User: The target is an SCP2 domain-containing protein from an Acidimicrobiaceae bacterium, and the starting design is an 81-residue minibinder. How do they fit together?

Target: MHSYRWYPPFLAGPGYRGWVSIYPFLSPSWIEQARAIHDEYKDRVDQPAESLRMNVTVTGAPFTDDLVLGHIDTTNGSVVPDDGHIDGPDVSVTLPYGLARQLLVEPLPENVMIAFMTGEIEVQGDITLMMSLQDLEASPEQQALAEEVVARLMAITE

Starting design: MSEEEREREERELLLFAIFFMAPIKRELRRRFREEIRKLGDPTVDEILRIFARLLKIEEGLSDEEAERIVREIEEARRRRR

Structure prediction before any mutation:
């Protein structure tokens, strides 16, 4: 880093590199951009023999009075939510908006475990059956792709 | 709900959190799965003890850091009850 002042990105002029539009987490615009990011990686993500299909309900989102309904399918190595609930999920998870955002921007293992133990994350489904699933661990290469996707998601998140 | 059922739910929630939600290295998750399979039906205390040991070995945490994490989870567990 040089000792001179940073240019504000909006003052950089043509060819500036720093500005990415940011959106409230899980807002419709955020979801649209998250899907676009995911689509860039879809041909590079392994297709595991088994997947986790999870319905997600987020309460108290600041941009709506409704529940935010989504689902996550880990078969693409993606953490990008998709709209709505699916029939026959493996598990359903309910959590408040602030916690969901915190888990994206500060993904510490203890925060996740504490949230489950306090009941802030509500889980429904056959968790015992989930423990019998095959190893869902990604290869190092697939893990690096997932980390890259998360970093891009964080870059667009207000 | 009986005390036995509550303990089972806590074990299941903790295992689900570790296997599917916690942002931990895959080596830690793989070794943790192996240890849990050996025990078959571990208690919450056994799960936390294994997790702390593997955090130190696989994630490079100090004894103090691993112990702090376990204490925070235990405190959360007590408040839930």
């Amino acid at each position: 880093m040089h000792s001179y002042r940073w240019y504000p990105p909006f003052l950089a002029g043509p060819g500036y590199r720093g500005w990415v539009s940011i959106y409230p987490f899980l807002s419709p615009s955020w979801i649209e951009q998250a899907r676009a990011i995911h689509d860039e990686y879809k041909d590079r993500v392994d297709q595991p023999a088994e997947s986790l299909r999870m319905n997600v309900t987020v309460t108290g989102a600041p941009f709506t009075d409704d529940l935010v309904l989504g689902h996550i399918d880990t078969t693409n190595g993606s953490v990008v939510p998709d709209d709505g609930h699916i029939d026959g999920p493996d598990v359903s998870v309910t959590l408040p908006y602030g916690l969901a955002r915190q888990l994206l921007v500060e993904p510490l293992p203890e925060n996740v475990m504490i949230a489950f133990m306090t009941g802030e994350i509500e889980v429904q489904g056959d968790i015992t059956l989930m423990m019998s699933l095959q190893d869902l661990e990604a290869s190092p290469e697939q893990q690096a792709l997932a980390e890259e996707v998360v970093a891009r998601l964080m870059a667009i998140t207000e | 709900m009986s005390e036995e059922e509550r303990e089972r739910e806590e074990r299941e929630l903790l295992l689900f959190a570790i296997f599917f939600m916690a942002p931990i290295k895959r080596e830690l998750r793989r070794r943790f799965r192996e240890e849990i399979r050996k025990l078959g039906d571990p208690t919450v205390d056994e799960i936390l003890r294994i997790f702390a040991r593997l955090l130190k070995i696989e994630e490079g945490l100090s004894d103090e850091e691993a112990e702090r994490i376990v204490r925070e989870i235990e405190e959360a567990r007590r408040r839930r009850r």

Model: All structures and outcomes here are model predictions, not experimental findings. The binder's first helix lays mostly hydrophobic side chains against target P109, M113, F116, V123, I127 and M131. Its second helix reaches target D135 and E137 with arginines, while the third and fourth meet the target helix carrying M113. This design is the initial baseline.

User: What does R30V do to the binder?

Model: It is predicted to destabilize the complex severely. R30, in the second helix, lies against target E137, and the variant has no reliable pose. A short, neutral valine probably suits this acidic spot less than a long, positive arginine.

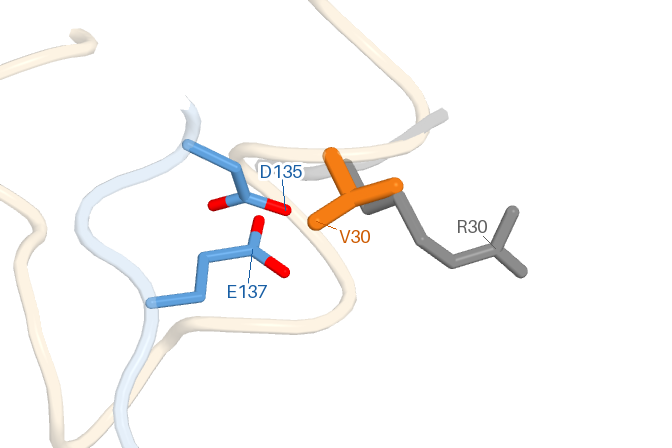
R30V near target D135 and E137, overlaid on the baseline pose, with the old side chain gray, the new one orange and target residues blue. The close-ups each come from a single predicted structure, whose polar contacts are dashed; the description keeps to bonds found in a majority of the models.

User: And E10V/L13Y?

Model: Predicted binding is reduced, and the binder's placement becomes uncertain. In the baseline's first helix, E10 touches target M117 and L13 meets target V123. Tyrosine may be too bulky there, but either substitution could be responsible.

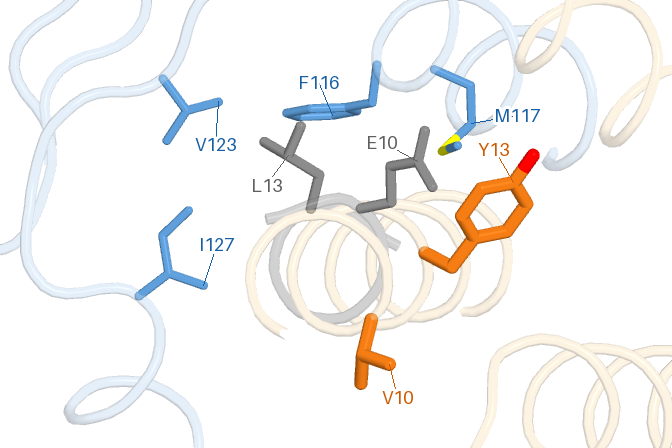
E10V/L13Y overlaid on the baseline pose, near target F116, M117, V123 and I127.

User: How about E10P/A76L?

Model: This is expected to be a much weaker binder, with no dependable pose. Proline could disrupt the first helix beside target M117, while leucine could crowd the place where the fourth helix's A76 meets target I114 and M117.

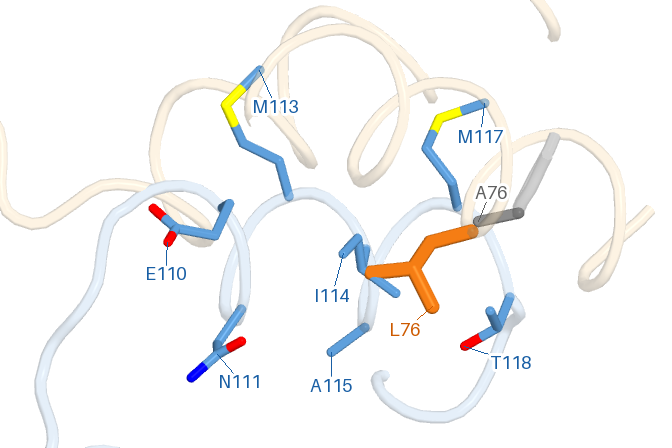
A76L overlaid on the baseline pose, near target M113, I114 and M117.

User: What happens with L14E/F20V?

Model: Predicted binding is far weaker. L14 rests on target M113 and M117, and F20 on target L52, M130 and M131. The variant cannot be placed confidently, but adding charge at one greasy contact and shrinking another are both plausible costs.

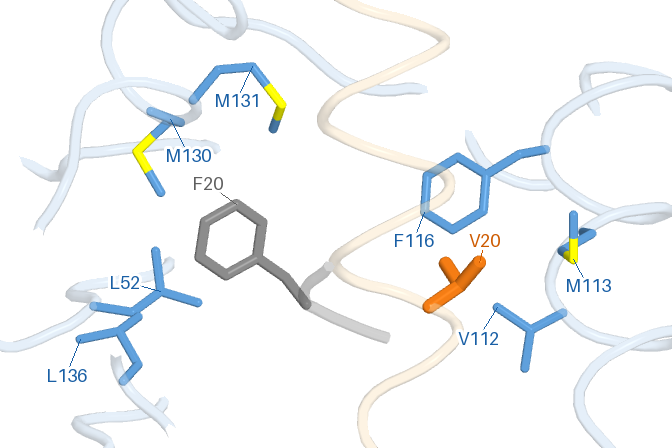
F20V overlaid on the baseline pose, near target L52, M130 and M131.

User: And R68K, in the fourth helix?

Model: It underperforms in silico, and its pose is uncertain. R68 has no consistent target contact and lysine keeps the charge, so the interface offers no explanation.

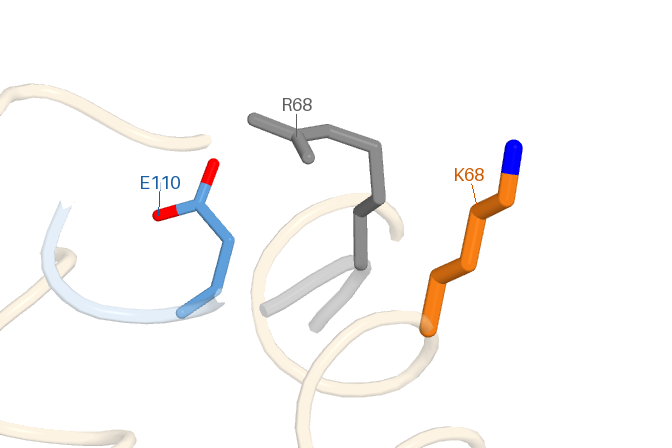
R68K with target E110.

User: What about L15F/A17V?

Model: Predicted binding is weaker, without a trustworthy pose. These first-helix positions face the target, L15 at M131 and A17 at F116. Both side chains grow, so either might crowd its neighbor.

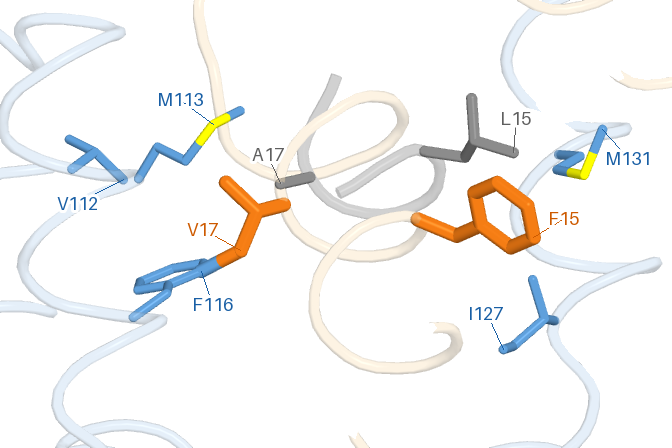
L15F/A17V near target F116 and M131.

User: How does M21R fare?

Model: The substitution is predicted to destabilize the complex greatly, leaving no clear pose. M21 sits against the ring of target F116, and arginine likely brings an unwelcome charge into nonpolar surroundings.

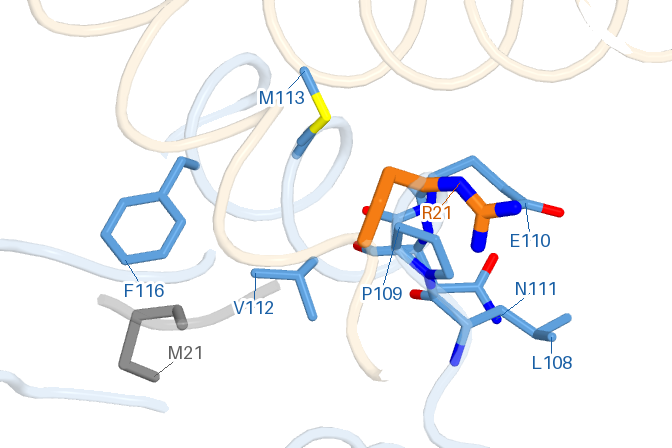
M21R overlaid on the baseline pose, near target V112, M113 and F116.

User: And L13E?

Model: Expect a weaker binder, again with uncertain placement. Glutamate replaces the leucine touching target V123. Together with the tyrosine variant, this suggests a preference for a medium-sized, nonpolar side chain.

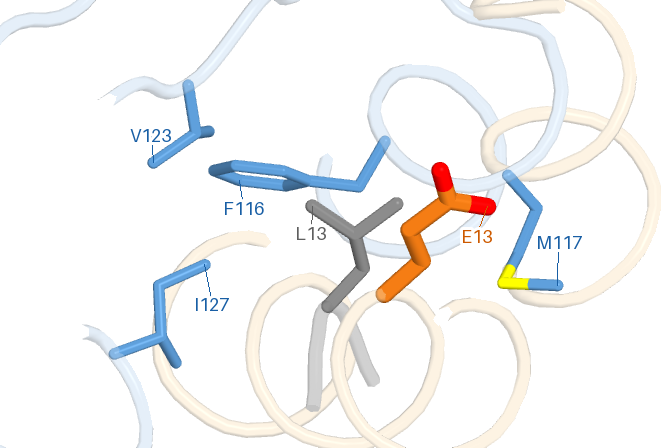
L13E overlaid on the baseline pose, near target F116 and V123.

User: What does F19N do?

Model: Predicted binding is greatly improved, and this becomes the baseline. F19, in the first helix, leans on target M131, whereas N19 meets target M130. Nearby, binder F16 gains target M130, F20 gains target M54, and I24 gains target V150. Removing the large ring may let the helix settle more snugly, so a smaller polar residue can suit even a methionine-lined spot.

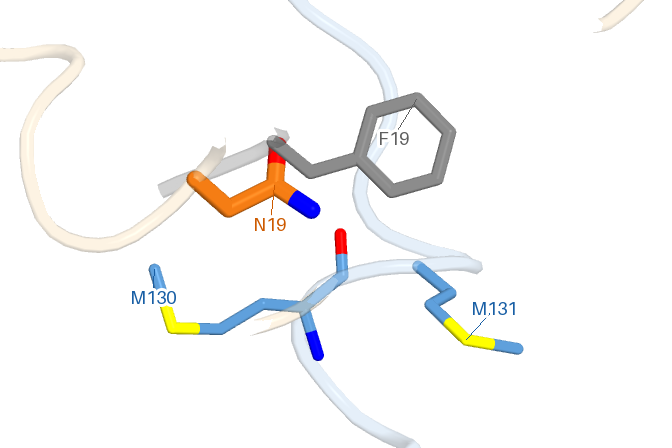
F19N with target M130 and M131.

User: What about I24F/R29K?

Model: The pair outperforms the baseline in silico and is carried forward alongside N19. At the end of the first helix, I24 touches target P107 and V150; F24 keeps these and reaches target L103 and L104. In the second helix, R29's salt bridge to target D135 gives way to K29 grazing target Q134. The ring filling a hydrophobic pocket is the likelier benefit, though neither substitution is tested alone.

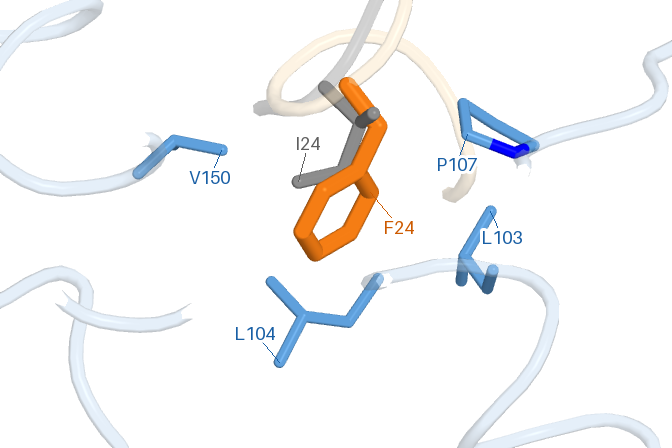
I24F with target L103, L104, P107 and V150.

User: And F51V, in the third helix?

Model: Predicted binding is sharply reduced. F51 spans target P109, E110 and M113, while valine reaches only M113. Binder L14 and I18 also lose target M113, and F24 loses target V150, suggesting that the ring supports the first helix's fit.

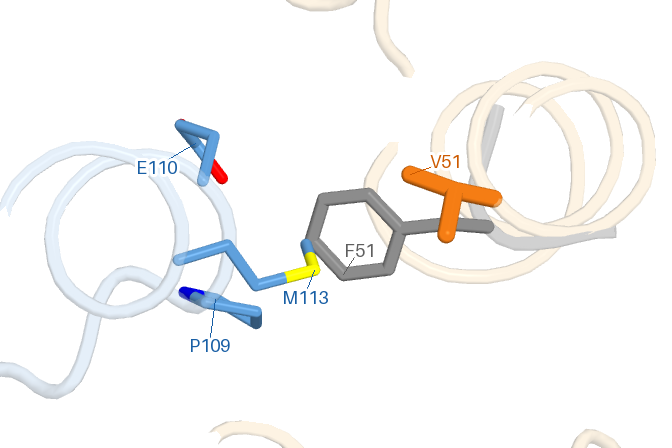
F51V with target P109, E110 and M113.

User: How does E12A/R26K compare?

Model: Predicted binding is essentially unchanged, so the baseline stays. Alanine keeps E12's contact with target I127 but drops target T128. R26 only brushes target Q143, A146 and E147, and lysine still skims Q143 and A146. Both positions appear peripheral.

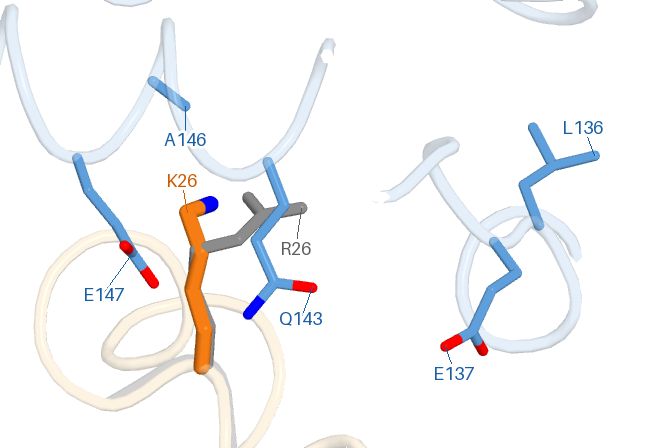
R26K near target Q143, A146 and E147.

User: What happens with F24K/L28F?

Model: It underperforms badly in silico. K24 leaves the phenylalanine's pocket for target E147, while position 28, in the second helix, stays on target P109. Binder residues 21 to 23 gain contacts, but F16 and F20 lose target V93, and I18 loses target M113. Vacating the pocket is a likely cost, although F28 may contribute.

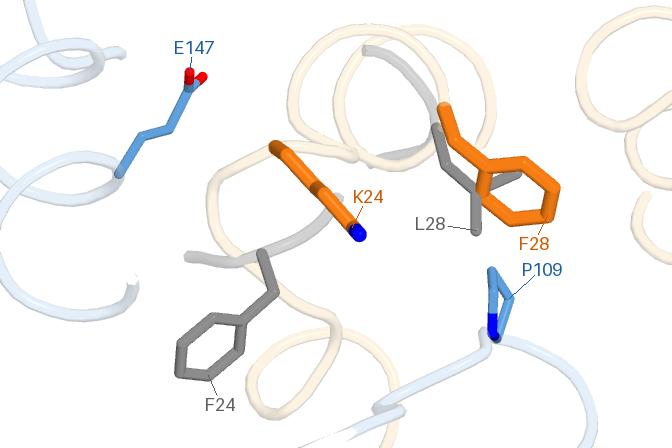
F24K/L28F with target P109 and E147, the baseline binder overlaid on the variant's pose.

User: And L15W/R77F?

Model: This variant is expected to bind much more weakly. Position 15 has no lasting target contact before or after, and position 77, in the fourth helix, stays on target M117. Yet the pose moves: binder F16 and M21 gain contacts, while E12 loses target I127 and T128, and L14 loses target M113. The added bulk may reseat the binder, but which ring matters is unclear.

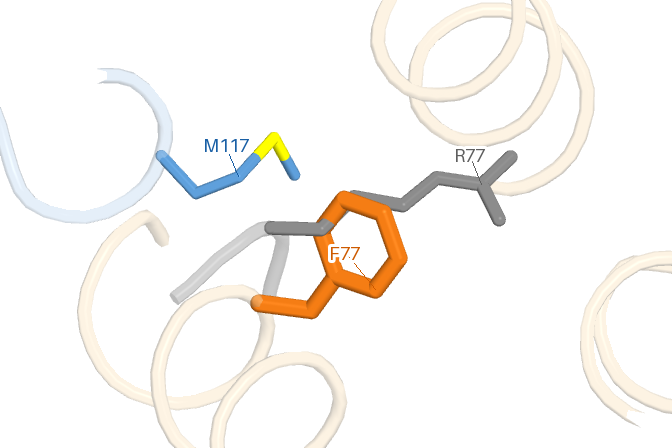
R77F with target M117.

User: What does E59V do?

Model: It is predicted to destabilize the complex substantially. Both side chains touch target P109 from the third helix, though binder F24 loses target V150. These contacts hardly account for so large an effect.

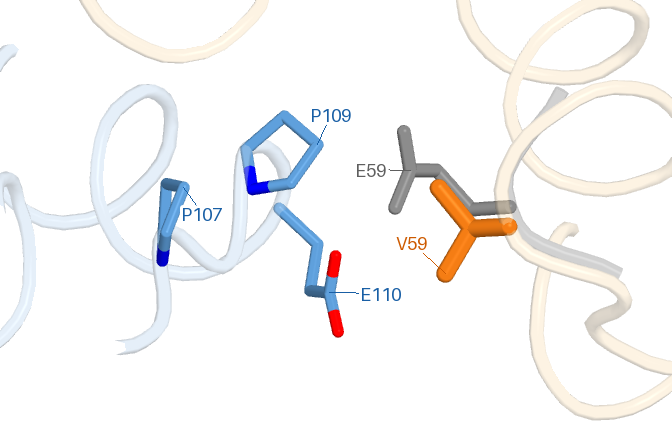
E59V near target P107, P109 and E110.

User: How about F24E?

Model: Predicted binding is weaker. Glutamate gives up target L103, L104 and V150, merely grazing P107, Q143 and E147. The surrounding contacts rearrange as they do with F24K/L28F, supporting the inference that this pocket favors a hydrophobic occupant over either charge.

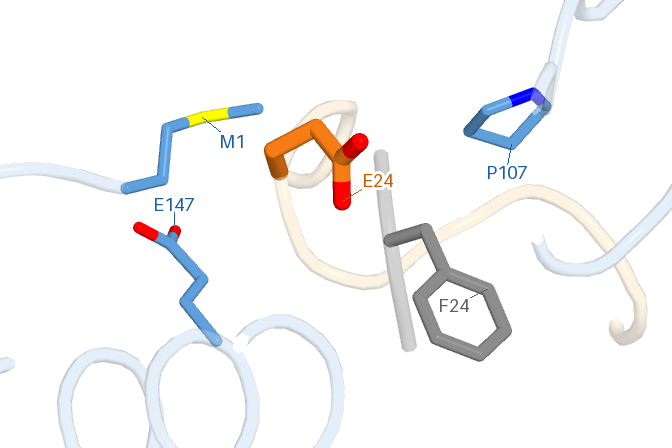
F24E near target P107 and E147, the baseline binder overlaid on the variant's pose.

User: And E12K?

Model: It performs about as well as the baseline in silico and is not kept. Lysine retains target I127 and T128 and adds M131. With alanine also tolerated, charge seems unimportant here.

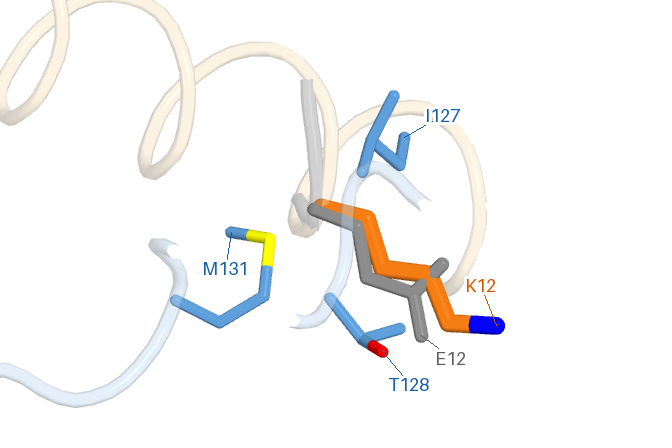
E12K with target I127, T128 and M131.

User: What about M21L?

Model: Predicted binding holds roughly steady, and the baseline keeps M21. Methionine now rests on target P109 and V112, as does leucine. Similar size and nonpolar character probably make the swap easy, unlike the earlier arginine.

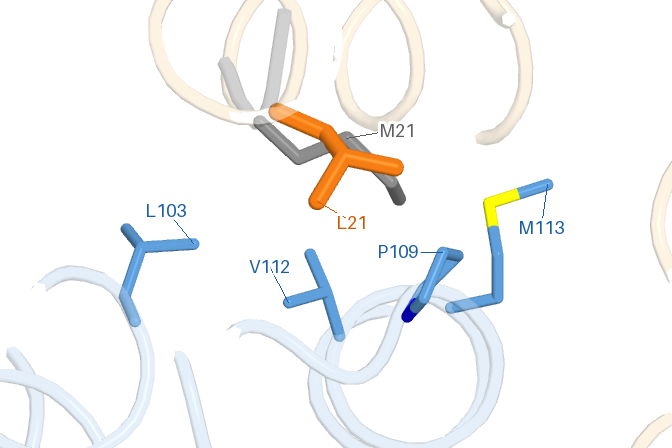
M21L near target P109 and V112.

User: Which design is best overall?

Model: F19N/I24F/R29K has a confidently modelled interface and is expected to be a far stronger binder than the starting design.

Final design: MSEEEREREERELLLFAINFMAPFKRELKRRFREEIRKLGDPTVDEILRIFARLLKIEEGLSDEEAERIVREIEEARRRRR

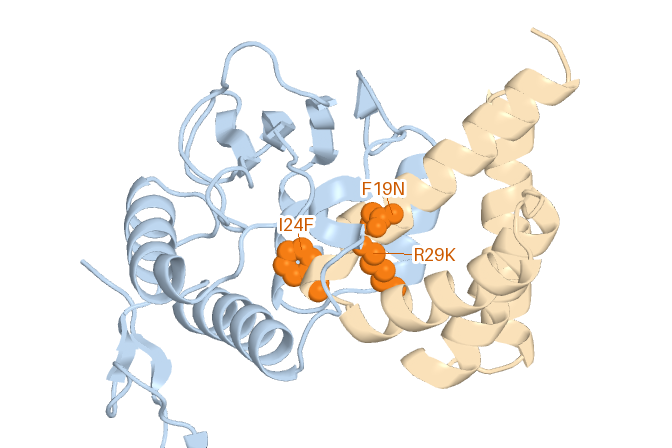
The final complex, with the target pale blue, the binder pale orange and the substituted side chains as orange spheres.

User: What does this target want from a binder?

Model: The predictions favor a largely hydrophobic first helix. Binder F16 and F20 lie against target V93 and F116, L14 and I18 cover target M113, and F24 fills the pocket of target L103, L104, P107 and V150. They also favor medium nonpolar side chains at binder positions 13 and 21, and asparagine over phenylalanine at 19.

From the other helices, they favor the F51 ring against target P109, E110 and M113, R30 beside target E137, and retaining E59 and R68 for less evident reasons. Binder position 12 tolerates variety, and 26 accepts lysine.

They argue against charge at binder positions 13, 21 and 24, and against shrinking F51. Proline in the first helix and extra bulk at 15, 17 or 76 also look risky, though that evidence comes only from paired substitutions.